The target was an ATP-binding cassette domain-containing protein from a Euryarchaeota archaeon: MVQMNILELRNISKSWGGNKALRDVSMEMESGIVGIVGPNGAGKTTLVNIIAGQNQASSGKVFYKGTDITSLPSYRRARMGIVKTFQVVRPFRSLTVRENVELFSKVRSQSNSEDILKITGMENFQDRFPVELPFGLLKKLEIAKALSANPDLLLLDEPFGGLGKDDIEKLSKFILDIKEIGKHMVIVEHKISALLPLVDKIVLLDRGETKFDGSVSEFKANEKIGELYFGGIINAGN

The starting design was a minibinder of 73 residues: SLPKSIQYRAFLALYFAAEDPEYNFNDDDDLELLKNVTVHVLERRDGYIRARVTVDGVSYTVTDDDGILTIEQ

The site centred on a hydrophobic patch formed by target Phe86, Phe92, Leu95, Leu103, Phe104 and Val107. The binder's first helix lay across it, presenting Tyr8, Phe11, Leu12, Tyr15 and Phe16. The acidic loop after that helix faced target Tyr75, Arg76 and Arg79, while binder residues 66 to 69, leading into the fourth strand, ran beside the target loop containing Arg93 and Ser94. All structures and effects here were computed rather than measured, with each effect resting on a prediction model's assessment of the interface.

The first round put asparagine in place of Asp20 and aspartate in place of Pro21, and predicted affinity stayed about the same. Just beyond the helix, Asp20 had hydrogen-bonded to the backbone of target Ser74, and Pro21 had grazed target Gln54. Neither replacement held a steady contact, although a new hydrogen bond from the backbone of binder Phe16 to Ser74 may have compensated.

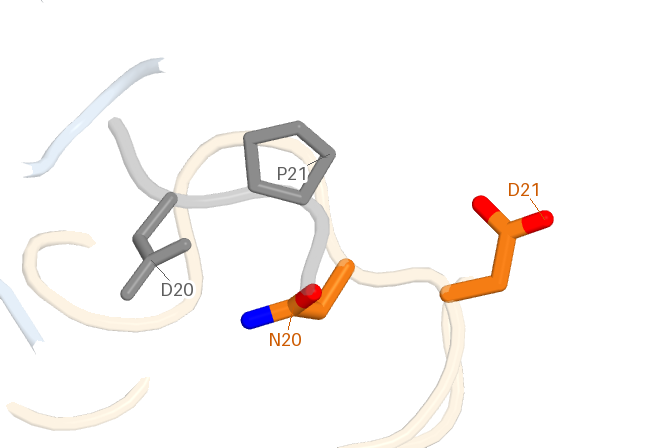
Asparagine in place of Asp20 and aspartate in place of Pro21, with the old binder laid onto the new pose; old side chains are gray, new ones orange, and target residues, when near enough to be drawn, blue. Throughout, dashed lines are the polar contacts of just the one model drawn; some don't hold up in repeat predictions, and the text doesn't count them.

Aspartate in place of Glu19, with tyrosine in place of Asp20, also left predicted affinity level. The shorter acid at the helix's end kept contact with target Phe86 but lost the hydrogen bond to target Gln54. Tyr20 settled against target Ser74, Tyr75 and Ala78, while binder Tyr15 and Phe16 each surrendered some packing, so gains and losses may have cancelled.

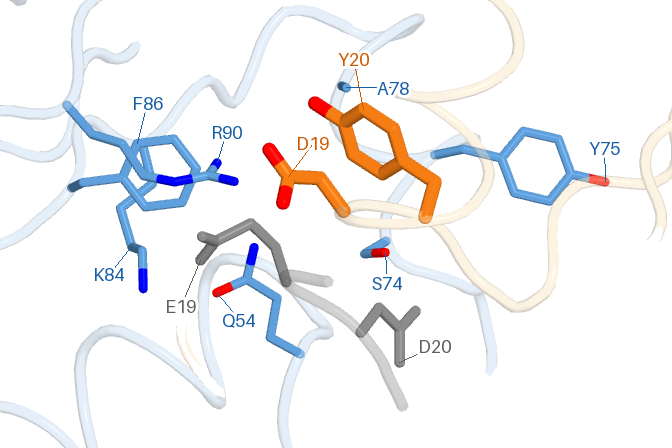
Aspartate in place of Glu19 and tyrosine in place of Asp20, with target Gln54, Ser74, Tyr75, Ala78 and Phe86.

With glutamate in place of Asp46 and phenylalanine in place of Leu69, predicted affinity hardly moved. The salt bridge from loop position 46 to target Arg90 disappeared, and binder Asp64 took it over. Leu69 had touched target Phe92 and Leu95 and made a backbone hydrogen bond to target Ser94. Phenylalanine, still hydrophobic, kept only the Phe92 contact.

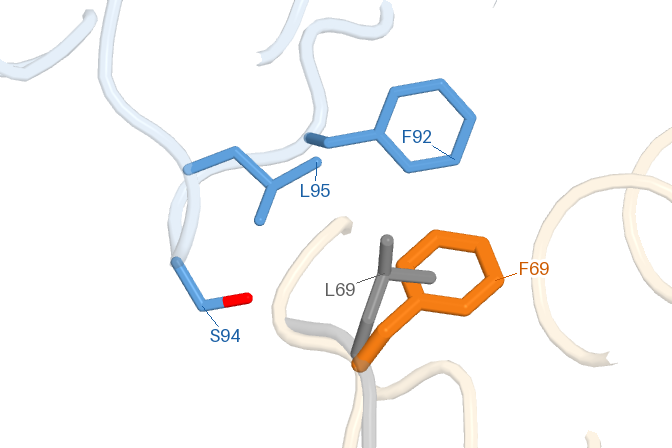
Phenylalanine in place of Leu69, beside target Phe92, Ser94 and Leu95.

Next came glutamine in place of Phe16 and histidine in place of Glu19, with no appreciable change in predicted affinity. Phe16 had rested against target Ser74, Tyr75, Ala78 and Val107, whereas glutamine found no stable partner, and His19 retained only target Phe86. Binder Asp20 made new contacts with Ser74 and Tyr75, perhaps covering for the missing ring.

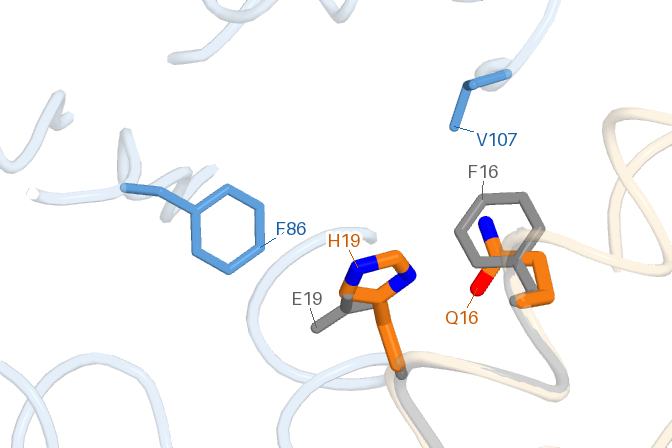
Glutamine in place of Phe16 and histidine in place of Glu19, near target Phe86 and Val107, with the old binder overlaid on the new pose.

Threonine in place of Glu22 and lysine in place of Leu33 decreased predicted affinity. Of these loop residues, Glu22 had made no lasting contact, while Leu33 had leaned on target Lys106. The mutant could not be placed reliably. Repulsion between the lysines was a plausible cause, but neither mutation was tested alone.

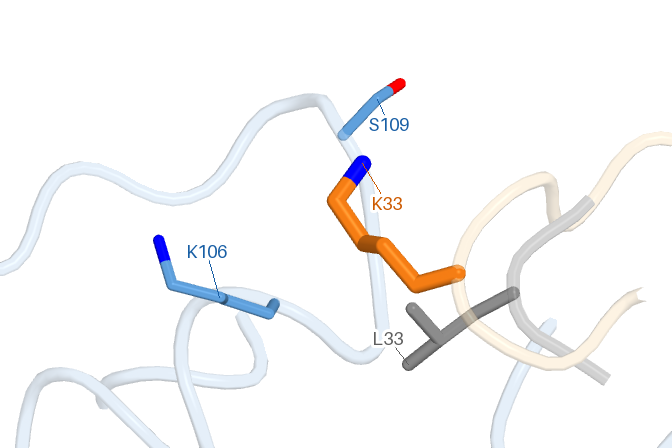
Lysine in place of Leu33, with target Lys106 and Ser109.

Predicted affinity was essentially unchanged by lysine in place of Glu19. Contact with target Phe86 survived, and the hydrogen bond to target Gln54 did not. Tolerance of a reversed charge suggested that this position had no need of an acid.

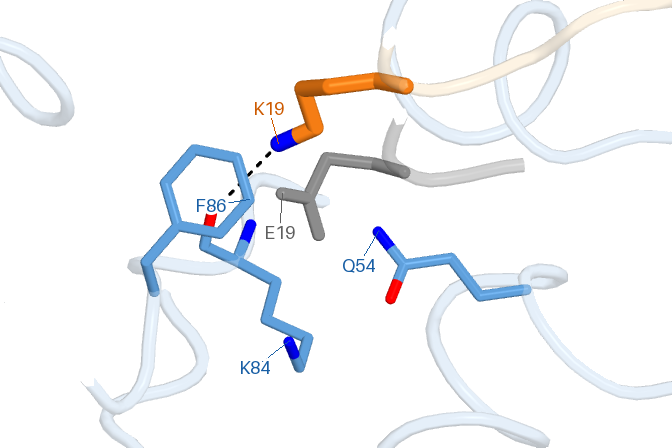
Lysine in place of Glu19, near target Gln54, Lys84 and Phe86.

Arginine in place of Glu19, together with serine in place of Asp27, likewise made little difference to predicted affinity. Arginine lay against target Gln54 and Phe86 without the former hydrogen bond, and serine gave up only a glancing loop contact with target Tyr75 and Arg76. The starting sequence remained the best design so far.

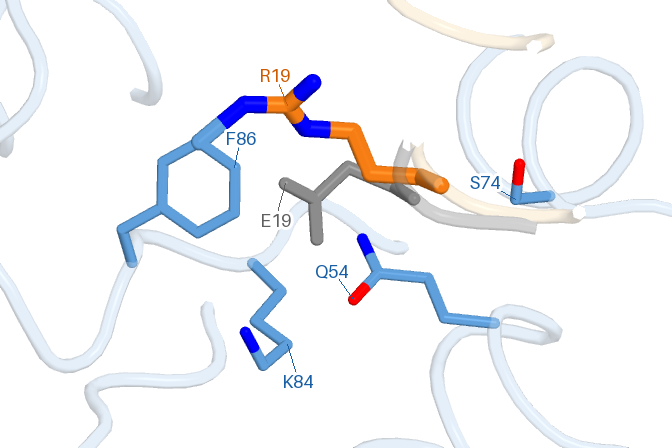
Arginine in place of Glu19, among target Gln54, Ser74, Lys84 and Phe86.

Tyrosine in place of Phe11 and glutamine in place of Glu19 increased predicted affinity, and both were carried forward. The ring at helix position 11 still met target Leu103. Gln19 only brushed target Gln54, Ser74 and Phe86, and binder Leu31 lost contact with target Arg79. These contacts did not explain the gain, which could not be assigned to either mutation.

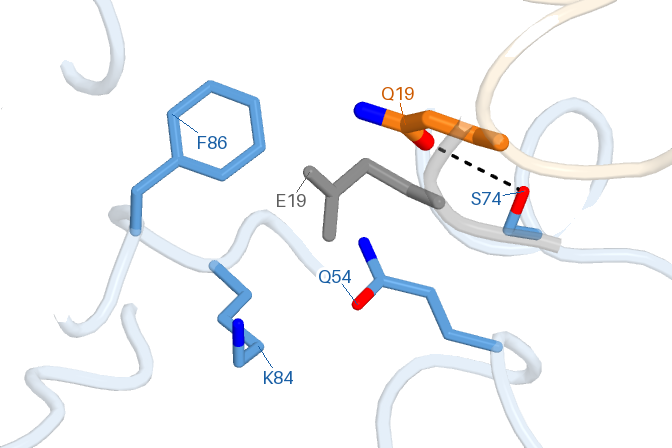
Glutamine in place of Glu19, with target Gln54, Ser74, Lys84 and Phe86.

On that background, aspartate in place of Leu31 increased predicted affinity again. The leucine had touched target Val107; the aspartate instead lay against target Tyr75 and Arg79 and formed a salt bridge with the arginine. Binder Lys4 also gained a salt bridge to target Glu102. The effect belonged to this single mutation, probably because a carboxylate complemented the positively charged edge of the site. This became the best design so far.

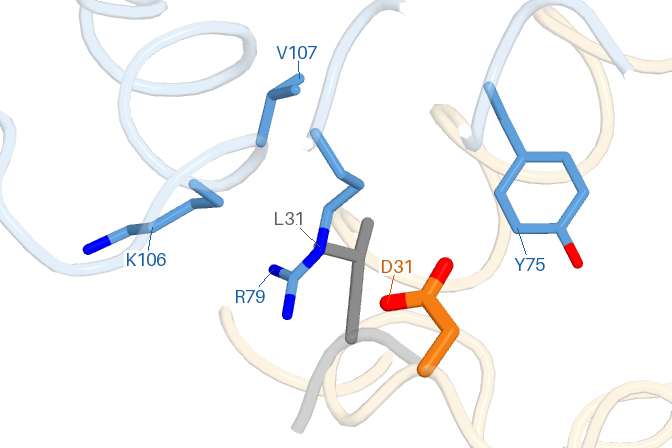
Aspartate in place of Leu31, with target Tyr75, Arg79, Lys106 and Val107.

Glycine in place of Asp31, combined with isoleucine in place of Leu69, caused a large decrease in predicted affinity. Glycine erased the new salt bridge to target Arg79. Isoleucine kept target Phe92 but lost Leu95, and the backbone hydrogen bonds from binder residues 66, 67 and 69 to the target loop were disrupted. Phenylalanine had shed several of the same contacts without evident cost, so removal of the acid may have mattered, as may isoleucine's branching close to the backbone.

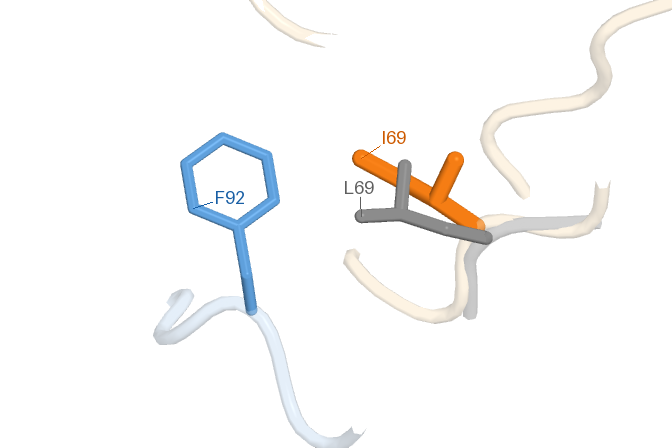
Isoleucine in place of Leu69, beside target Phe92, with the old binder overlaid on the new pose.

A round with isoleucine in place of both Tyr15 and Tyr23 left predicted affinity about where it was. In the helix, Ile15 kept target Phe92 and Phe104 and exchanged Phe86 for Leu103, suggesting that an aliphatic group could serve on this aromatic patch. In the loop, Ile23 kept target Tyr75 but lost Pro73. Neither mutation was retained.

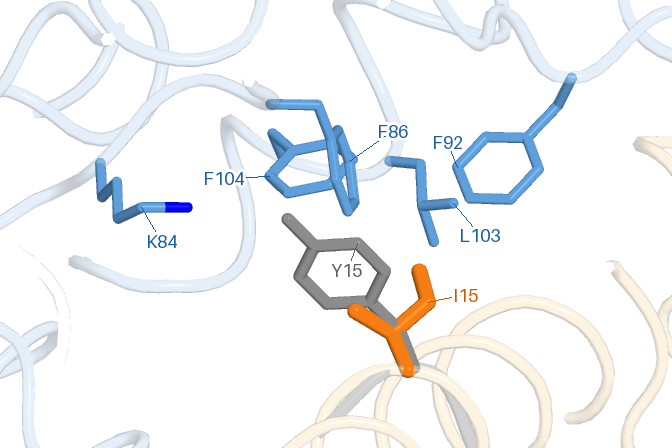
Isoleucine in place of Tyr15, facing target Phe86, Phe92, Leu103 and Phe104.

Glutamine in place of both Tyr23 and Leu69 decreased predicted affinity. Gln23 preserved the tyrosine's packing and added hydrogen bonds to target Ser74 and the Tyr75 backbone. Gln69 touched target Phe92 and hydrogen-bonded to Ser94, but lost Leu95, while binder Gly67 lost its backbone pairing with Ser94. A polar amide beside hydrophobic target residues may have cost more than the added bonds returned.

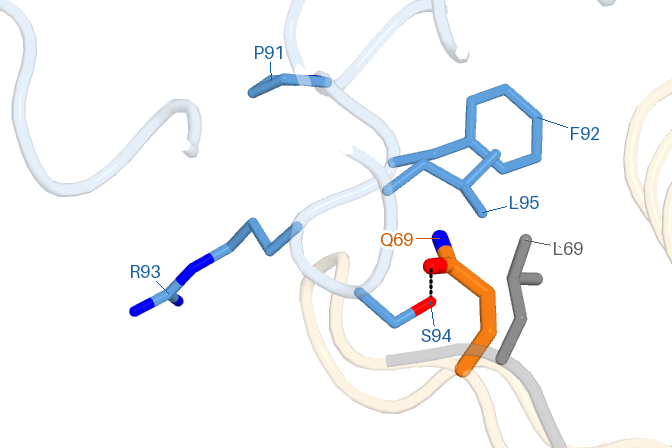
Glutamine in place of Leu69, along target residues Pro91 to Leu95.

With glutamate in place of Lys4 and tryptophan in place of Leu12, predicted affinity decreased sharply. Lys4 had paired with target Glu99 and Glu102, and Leu12 had nestled among target Leu103, Phe104, Lys106 and Val107. No dependable binding geometry emerged. Charge repulsion, crowding by the large indole, or both could have dislodged the helix.

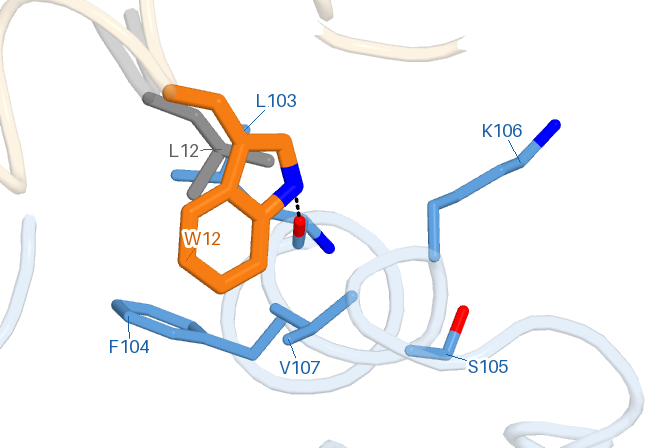
Tryptophan in place of Leu12, with target residues Leu103 to Val107.

Glutamate in place of Asp28 and lysine in place of Leu69 also produced a large decrease in predicted affinity. The binder's placement became uncertain, so new contacts could not be read. Asp28 had only skimmed target Arg76, and its replacement conserved the charge. The likelier cause was therefore a charged lysine where leucine had met target Phe92 and Leu95.

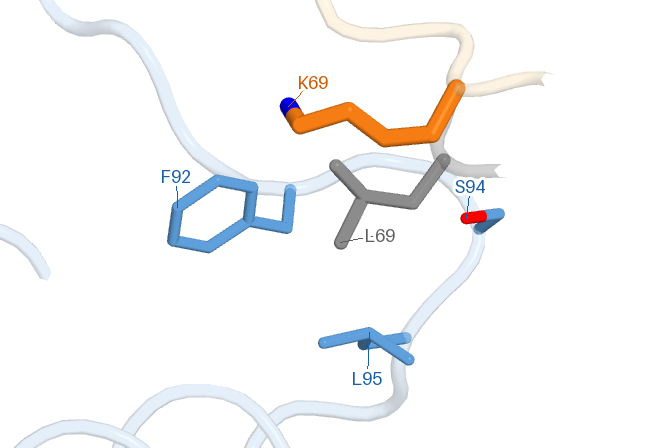
Lysine in place of Leu69, with target Phe92, Ser94 and Leu95.

Phenylalanine in place of Tyr15 and methionine in place of Tyr23 had no clear effect on predicted affinity and were not kept. Phe15 preserved the contacts with target Phe86, Phe92 and Phe104, implying that the hydroxyl was dispensable. Met23 touched target Tyr75 but no longer Pro73.

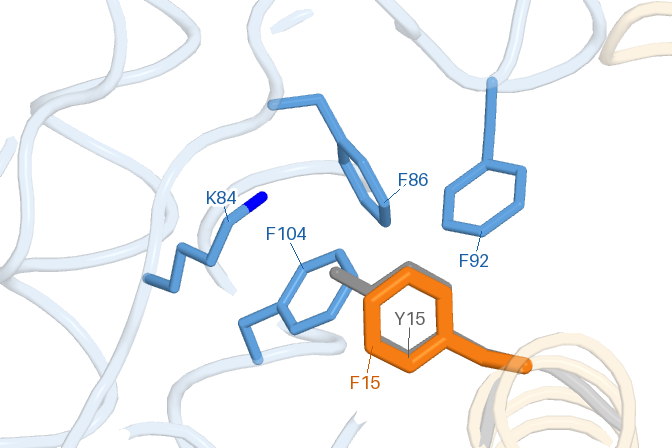
Phenylalanine in place of Tyr15, facing target Phe86, Phe92 and Phe104.

Tyrosine in place of Leu12 and isoleucine in place of Phe16 greatly decreased predicted affinity. Tyr12 made only marginal contact with target Leu103 and Lys106, and Ile16 held none of the ring's former partners. New salt bridges from the acidic loop to target Arg76 and Arg79 did not make up the difference. Since loss of Phe16 had been tolerated earlier, a poor fit of the larger residue at position 12 seemed the stronger explanation.

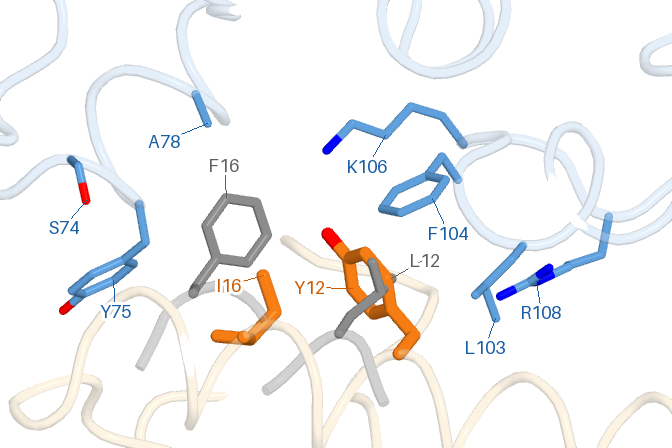
Tyrosine in place of Leu12 and isoleucine in place of Phe16, with target Ser74, Tyr75, Ala78, Leu103, Phe104 and Lys106.

Isoleucine in place of Tyr23, this time with methionine in place of Leu34, increased predicted affinity, and both were kept. Both loop positions still touched target Tyr75, although position 23 lost Pro73. Nearby, binder Phe25 regained contact with Tyr75, Gln19 hydrogen-bonded to target Ser74, and Asp27 formed a salt bridge with target Arg76, suggesting a better-seated loop. Ile23 had brought no gain alongside Ile15, which hinted at a role for Met34 without isolating it.

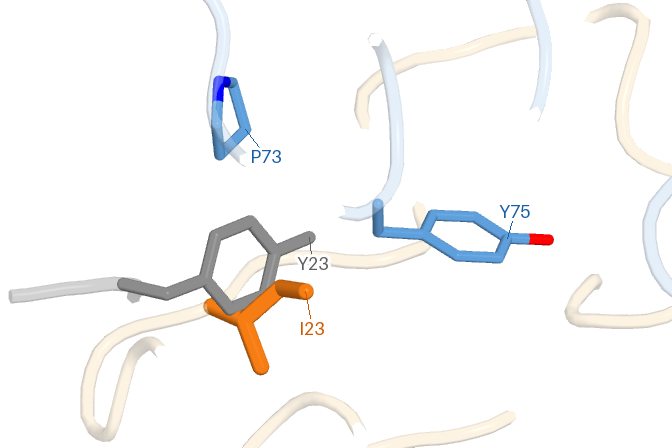
Isoleucine in place of Tyr23, beside target Pro73 and Tyr75.

That round gave the best design overall: SLPKSIQYRAYLALYFAAQDPEINFNDDDDDELMKNVTVHVLERRDGYIRARVTVDGVSYTVTDDDGILTIEQ

It differed from the start by Tyr11, Gln19, Ile23, Asp31 and Met34. Its interface was modelled with confidence, and its predicted affinity was far higher than that of the starting design.

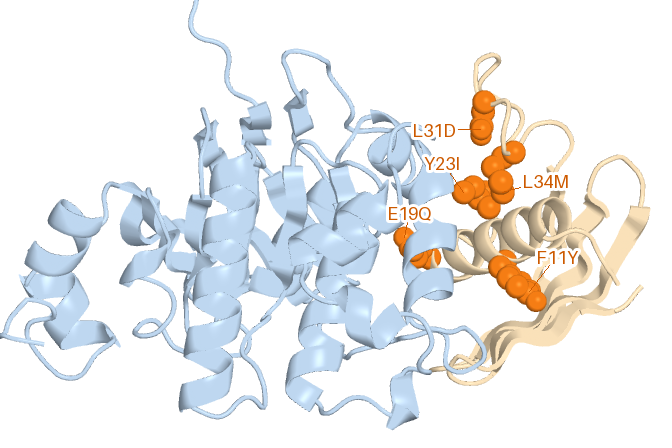
The final complex, with the target pale blue, the binder pale orange and the side chains that differ from the start as orange spheres.

The predictions favored a helix presenting hydrophobic side chains at binder positions 8, 11, 12, 15 and 16 to the patch around target Leu103 and Phe104. Leucine suited position 12, position 15 accepted tyrosine, phenylalanine or isoleucine, and position 19 tolerated varied polar residues. Tyr8 was never varied. At the edges, the favored design placed binder Lys4 by target Glu102, acids by target Arg76 and Arg79, most clearly at position 31, and nonpolar residues 23, 25 and 34 around target Tyr75. Leucine, or the tolerated phenylalanine, suited position 69, next to the backbone pairing with target Arg93 and Ser94. The choices to avoid, all inferred from paired mutations, were a bulky aromatic at binder position 12, an acid at 4, glycine at 31, lysine at 33, and a polar or charged residue, or possibly isoleucine, at 69.